A tyrosine on a helix stood out in the site modelled on this MoaD/ThiS family protein from unclassified Anaerolineae. The site also included a strand surface bearing two phenylalanines and a tail rich in glycine and tryptophan. The binder was an antibody Fv. Every structure and binding outcome described here was computed, not measured.

Target sequence: MNVNFYATLRLITGKKTVSLDHLPDGVTVREVLEECFKLYPALRAELMKNDQEMLGHVHFFVNGRDVPYLPDVLETRISRSDKLDVFPAVGGGSGWGNGW

Starting design: VH: QVQLVQSGAEVKETGESLNISCKVSGNNFNAHILSWVRQMPGNGLEWMGRIRVRKSKTNYRPSFQGHVTISADKSTSTAYLQWRSLKASDTAMYYCARISHLLSGSGTITELFDIWGQGTMVTVSS VL: EIVMTQSPLTLPVTPGAPASISCRSSQSLVDSNGDNYLDWYLQKPGQSPQLLIYLASNRFSGVPDRFSGSGSGTDFTLKISRVEAEDVGVYYCMQSYSGYDFGQGTRLEIK

Numbering is sequential along each chain and follows no antibody scheme. Initially, heavy-chain CDR-H1 and CDR-H3 met that tyrosine, target Tyr69, while CDR-H3 also covered target Phe61 and Phe87, and both chains contacted the tail. Each step was made from, and compared with, the parent sequence, meaning the best design so far.

## Step 1

Heavy-chain Asn27His + Asn28Met + Leu103Pro altered two loops. Asn27 had grazed target Pro71, and Asn28 had hydrogen-bonded to the target Pro68 backbone. Leu103 had rested against target Phe61, Asp85 and Phe87 while forming a backbone hydrogen bond with Gly64. Predicted binding was greatly reduced, and no reliable pose emerged. Proline lacks a backbone NH and may have disrupted the Gly64 pairing, although its effect was not isolated.

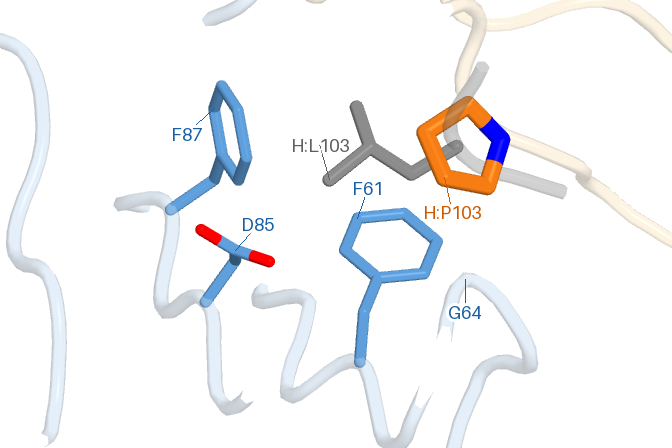
Heavy-chain Leu103Pro is overlaid on the parent pose, with the old side chain gray, the new one orange, and target Phe61, Gly64, Asp85 and Phe87 blue. Only one of the repeated predictions is pictured each time, with dashes for its possible hydrogen bonds; only those that persist from model to model count as bonds in the text.

## Step 2

Heavy-chain Leu103Arg + light-chain Ser96Thr replaced the same leucine and a serine whose backbone paired with target Gly95. The variant came out far behind in the prediction and could not be placed confidently. A charged arginine plausibly suited the phenylalanine surface poorly, though the threonine may have contributed.

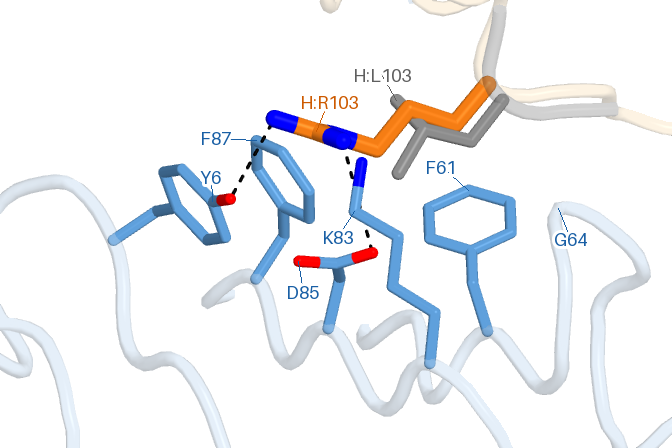
Heavy-chain Leu103Arg is shown with target Phe61, Gly64, Asp85 and Phe87.

## Step 3

Heavy-chain Glu111Pro changed a CDR-H3 residue that lay against target Ser94 and hydrogen-bonded to it through the backbone. Predicted binding improved, and the swap was carried forward. The proline made no lasting contact, but the pose shifted and heavy-chain Arg50 bonded to the target Trp100 backbone. Proline may have helped by restricting the loop's shape.

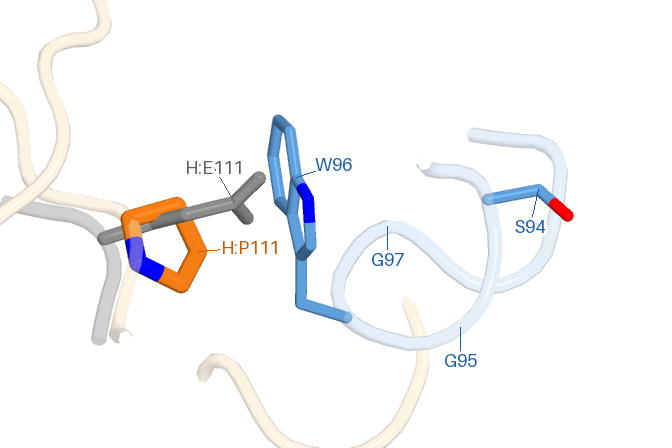
Heavy-chain Glu111Pro appears beside target Ser94, Gly95, Trp96 and Gly97.

## Step 4

Heavy-chain Pro111Trp replaced that proline, which had no steady partner. This reduced predicted binding. The tryptophan reached target Gly97, Asn98 and Trp100, but the pose moved and heavy-chain Arg50 lost its new bond. Added tail contact apparently did not compensate for the altered geometry.

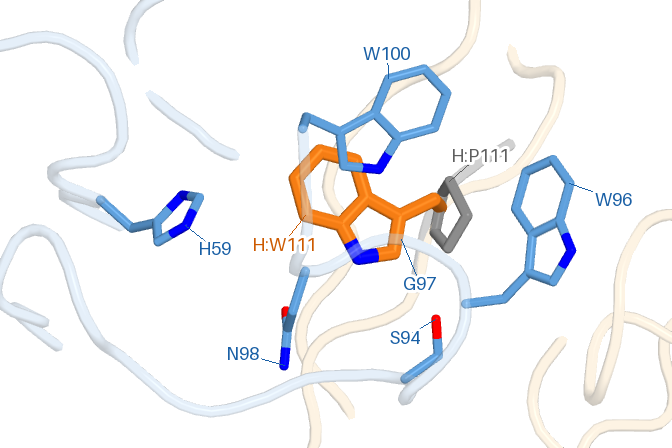
Heavy-chain Pro111Trp is drawn with target Gly97, Asn98 and Trp100.

## Step 5

Heavy-chain Ile33Pro + Arg98Asn + Ser100Thr changed three neighbours of target Tyr69. Ile33 had brushed it, while Ser100 and Arg98 lay against it, the arginine also bonding to its backbone. The prediction put the variant far behind, without a dependable pose. Lost support around the tyrosine was a likely cause, though no single swap could be blamed.

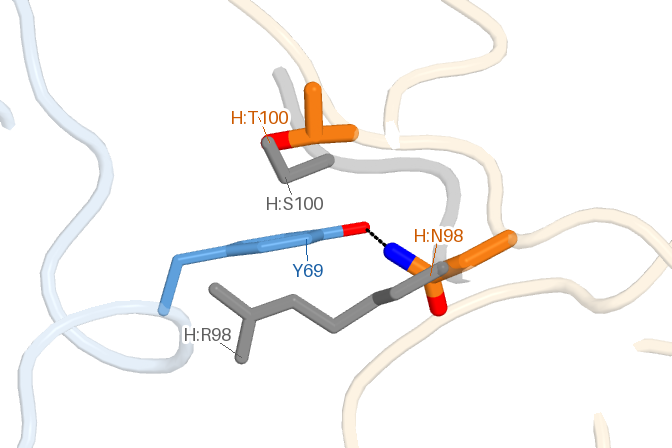
Heavy-chain Arg98Asn + Ser100Thr is shown with target Tyr69.

## Step 6

Heavy-chain Leu103Asn was combined with light-chain Gly99Phe + Tyr100Gly. The leucine had covered the target's phenylalanines, the glycine had skimmed target Gly97, and the tyrosine had contacted target Trp100. Predicted binding fell sharply, leaving the pose uncertain. Polar asparagine may have been a poor cover for aromatic rings, and the CDR-L3 swaps could have disturbed the tail.

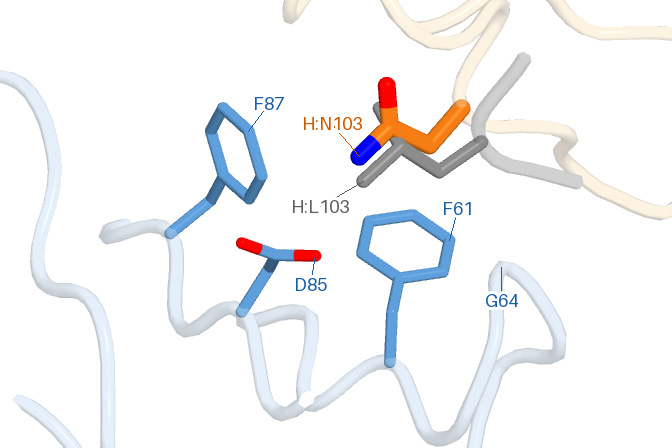
Heavy-chain Leu103Asn appears with target Phe61, Gly64, Asp85 and Phe87.

## Step 7

In heavy-chain Leu102Tyr + light-chain Ser98Gly, the leucine had lain against target Gly64 and Arg65, and the serine had scarcely reached target Asn98. The pair came out far behind in the prediction. With no trustworthy pose, contacts could not explain the loss.

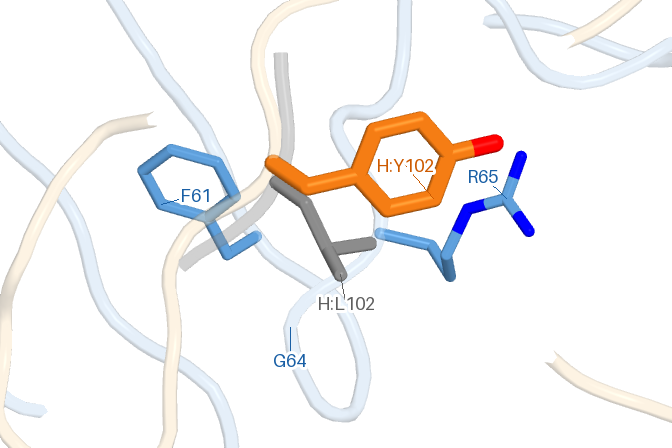
Heavy-chain Leu102Tyr is overlaid on the parent pose beside target Phe61, Gly64 and Arg65.

## Step 8

Heavy-chain Asn30Pro + Leu103Tyr accompanied light-chain Gly99Leu. The leucine at 103 had occupied the strand surface, while the asparagine and glycine had grazed target Glu53 and Gly97, respectively. Predicted binding was reduced. The tyrosine kept the phenylalanine contacts and the bond to target Gly64, adding a hydrogen bond to target Tyr6; the other new residues touched little. A ring thus seemed to fit, and the contacts left the decline unexplained.

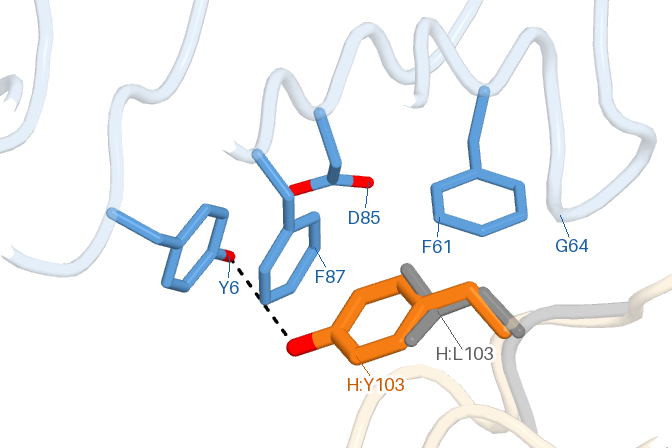
Heavy-chain Leu103Tyr is drawn with target Tyr6, Phe61, Gly64 and Phe87.

## Step 9

Heavy-chain Ile99Val + Leu102Trp changed a marginal neighbour of target Tyr69 and the leucine beside target Gly64 and Arg65. The variant came out ahead in the prediction and became the parent sequence. Tryptophan retained the leucine's partners, while heavy-chain His101 gained packing and a hydrogen bond with target Tyr69. Together, the swaps may have seated CDR-H3 more favorably.

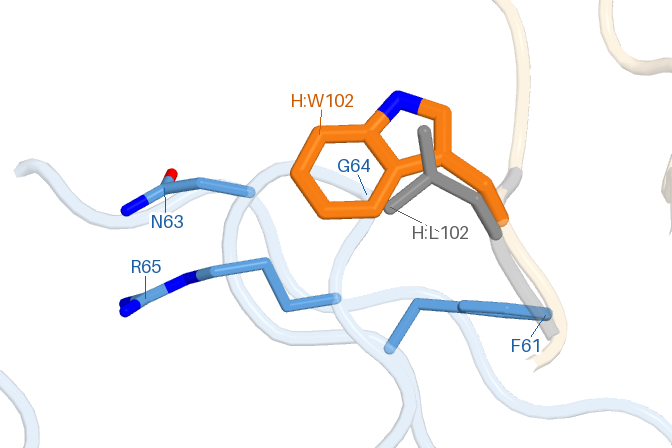
Heavy-chain Leu102Trp is shown with target Phe61, Asn63, Gly64 and Arg65.

## Step 10

Heavy-chain Arg50Asp + Arg52Thr + Trp102Tyr replaced that tryptophan and two CDR-H2 arginines, which had lightly touched target Asn98 and His57, respectively. Predicted binding was greatly reduced. In the shifted pose, tyrosine still met target Gly64 and Arg65, but heavy-chain His101 lost target Tyr69. Both variants with this tyrosine had fared badly, although here the loss of positive charge could also have mattered.

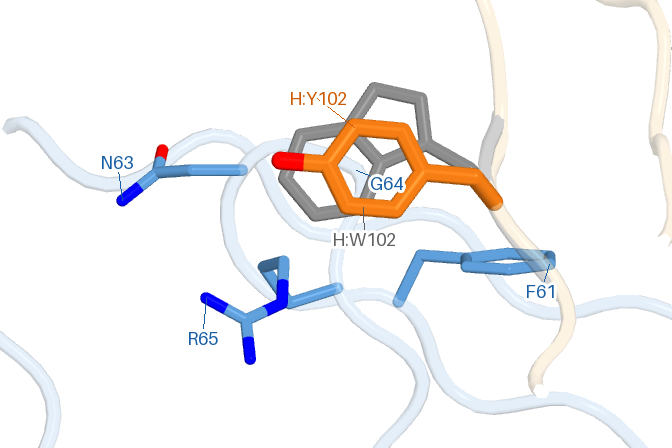
Heavy-chain Trp102Tyr appears beside target Phe61, Asn63, Gly64 and Arg65.

## Step 11

Heavy-chain Asn28Gly + Phe113Ile was joined by light-chain Ser96Ala. Only the asparagine had steady partners, target Pro68 and Val73. Predicted binding improved, and all three swaps were kept. The new residues made little or no contact, but heavy-chain Asn27 gained a backbone bond with target Pro71, and heavy-chain Arg50 settled against target Trp100. Glycine's flexibility might have repositioned its neighbour, though the gain belonged to the set.

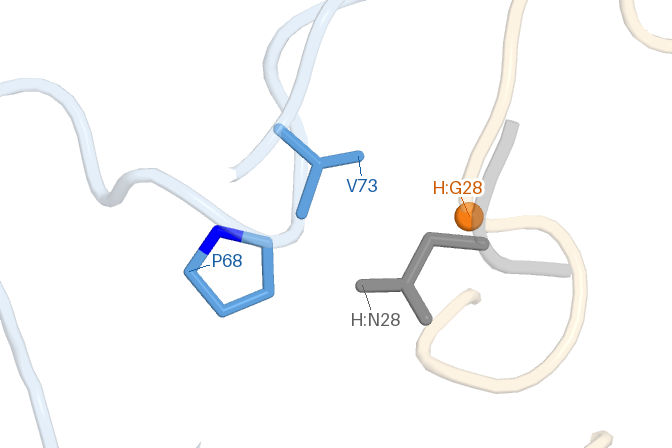
Heavy-chain Asn28Gly is drawn with target Pro68 and Val73.

## Step 12

Heavy-chain His32Gln + Arg54Gly + Gly105Ser replaced a histidine resting on target Tyr69, an arginine just reaching target Glu53, and a glycine without steady contacts. The variant fell behind in the prediction. Glutamine only brushed target Pro68 and Tyr69, and the other new residues had no stable partners, suggesting looser packing at the helix as one cause.

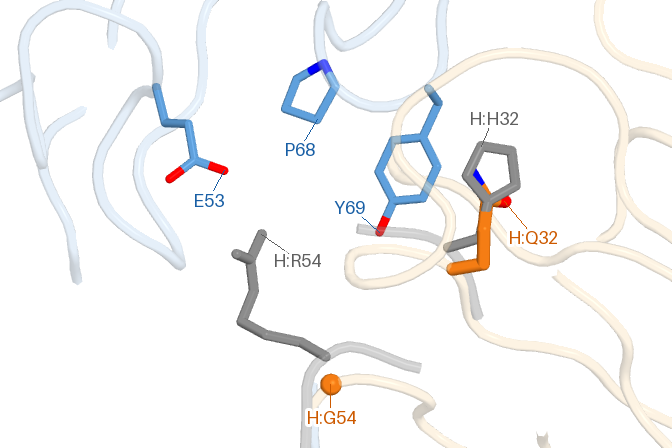
Heavy-chain His32Gln + Arg54Gly is shown with target Glu53, Pro68 and Tyr69.

## Step 13

Heavy-chain His32Gln + light-chain Tyr100Phe changed residues that lay against target Tyr69 and Trp96, respectively. Predicted binding was reduced. Both replacements made only faint contact, and the pose shifted, with heavy-chain Trp47 exchanging target Trp96 for Trp100. Either the helix or the tail contacts could have accounted for the loss.

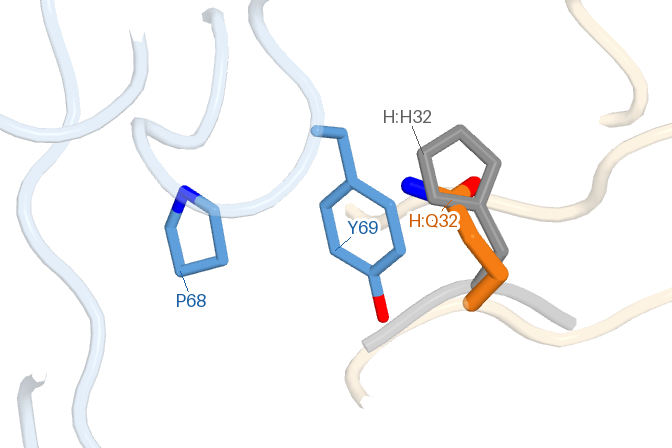
Heavy-chain His32Gln appears beside target Pro68 and Tyr69.

## Step 14

Light-chain Tyr100Phe alone removed the hydroxyl from the ring contacting target Trp96. Predicted binding was essentially unchanged, and the parent sequence was retained. Phenylalanine kept that contact, so the hydroxyl seemed dispensable, pointing to heavy-chain His32Gln as the liability in step 13.

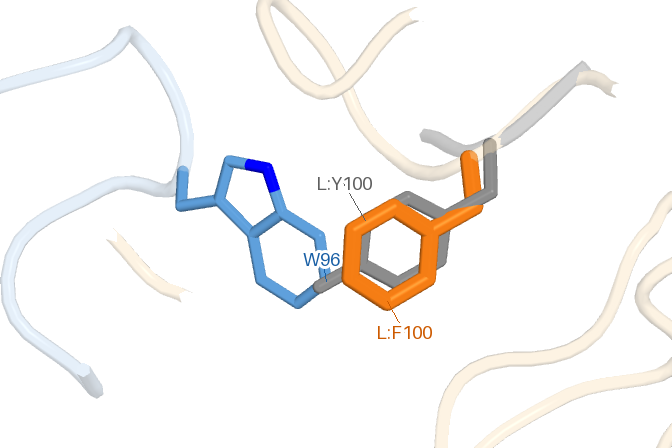
Light-chain Tyr100Phe is drawn with target Trp96.

## Step 15

Heavy-chain Arg50Phe + Leu103Glu + Ile109Val involved two parts of the site. The arginine had contacted target Trp96 and Trp100, while the leucine and isoleucine had shared target Phe61 and Phe87. The variant trailed far behind in the prediction, with no credible pose. Glutamate probably clashed chemically with this hydrophobic surface and nearby target Asp85, although the other swaps may have added to the loss.

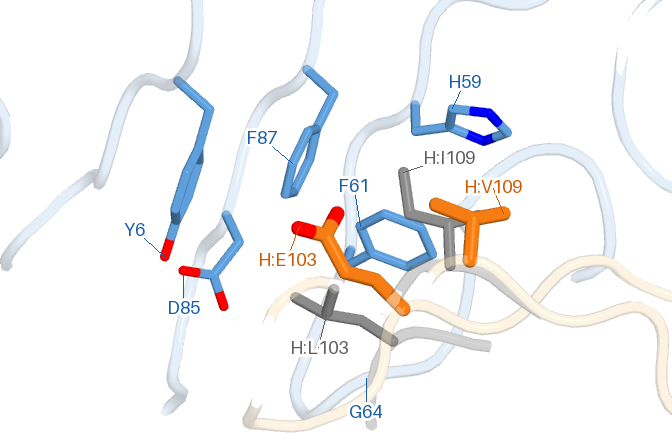
Heavy-chain Leu103Glu + Ile109Val is overlaid on the parent pose with target His59, Phe61, Asp85 and Phe87.

## Step 16

Heavy-chain His32Gln + Arg54Gly revisited the histidine on target Tyr69 and the arginine near target Glu53. Predicted binding declined. Glutamine kept contact with the tyrosine this time, but the pose shifted and the tail's tryptophans changed partners. Simple contact with target Tyr69 therefore seemed insufficient; histidine's flat ring may have positioned it better.

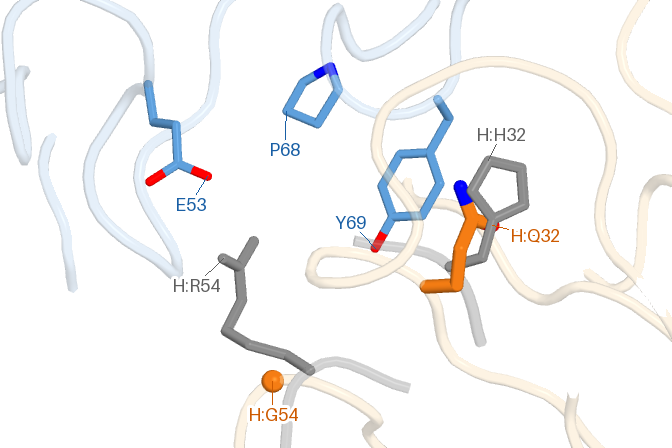
Heavy-chain His32Gln + Arg54Gly appears with target Glu53, Pro68 and Tyr69.

## Step 17

Heavy-chain Arg98Lys + light-chain Tyr100Ser replaced the arginine bonded to the target Tyr69 backbone and the ring against target Trp96. This pair came out behind in the prediction. Each new residue only skimmed its partner. Positive charge alone apparently could not reproduce arginine's contacts, and serine offered little packing surface, but the effects were not separated.

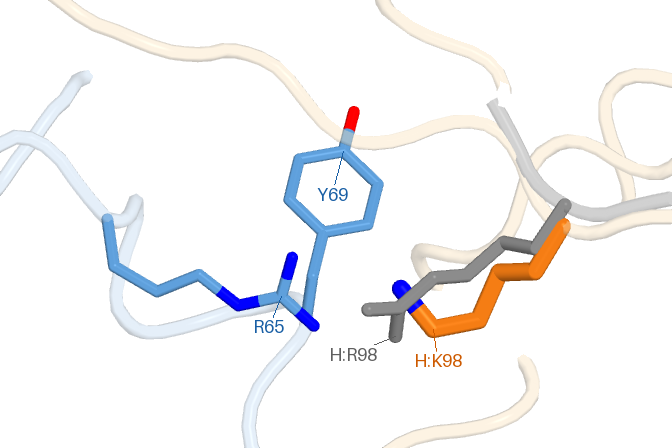
Heavy-chain Arg98Lys is shown with target Arg65 and Tyr69.

## Step 18

Heavy-chain Gly105Ser + light-chain Tyr100Phe altered a glycine with no stable partner and the tyrosine on target Trp96. The prediction was about level with the parent sequence, and neither swap was kept. Serine found no steady contact, while phenylalanine lay against target Trp100 instead. Both modest changes appeared to be tolerated.

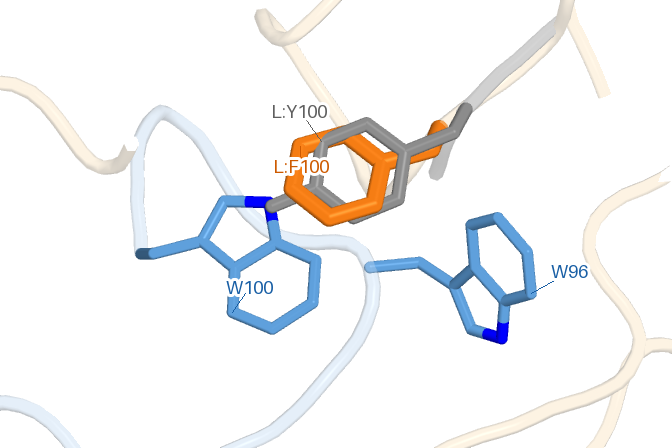
Light-chain Tyr100Phe is drawn with target Trp96 and Trp100.

## The resulting design

The best design overall arose in step 11 and carried heavy-chain Asn28Gly + Ile99Val + Leu102Trp + Glu111Pro + Phe113Ile with light-chain Ser96Ala. It came out far ahead of the start in the prediction, with an interface modelled at moderate confidence.

Final design: VH: QVQLVQSGAEVKETGESLNISCKVSGNGFNAHILSWVRQMPGNGLEWMGRIRVRKSKTNYRPSFQGHVTISADKSTSTAYLQWRSLKASDTAMYYCARVSHWLSGSGTITPLIDIWGQGTMVTVSS VL: EIVMTQSPLTLPVTPGAPASISCRSSQSLVDSNGDNYLDWYLQKPGQSPQLLIYLASNRFSGVPDRFSGSGSGTDFTLKISRVEAEDVGVYYCMQAYSGYDFGQGTRLEIK

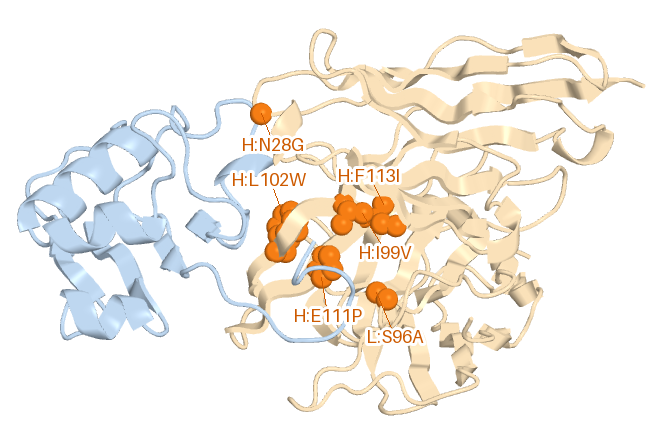
The whole final complex shows the target in pale blue and the binder in pale orange, with side chains that differ from the start as orange spheres.

On the target's strands, the predictions favored hydrophobic cover of Phe61 and Phe87, supplied by heavy-chain Leu103 and Ile109, together with a backbone bond to target Gly64. Around target Tyr69, they favored heavy-chain His32 for packing and heavy-chain Arg98 and His101 for both packing and hydrogen bonds. At the tail, either tyrosine or phenylalanine served at light-chain position 100, alongside heavy-chain Trp47, Arg50 and Arg52. Proline was preferred to glutamate or tryptophan at heavy-chain position 111, whereas heavy-chain Gly28 and Trp102 were favored only as members of combinations.

The predictions argued against proline, asparagine or a charged residue at heavy-chain position 103, tyrosine at 102, glutamine at 32, and asparagine or lysine at 98, although each was tested alongside other swaps. Overall, they favored preserving the contacts on the target's aromatic residues while adjusting the loops that presented them.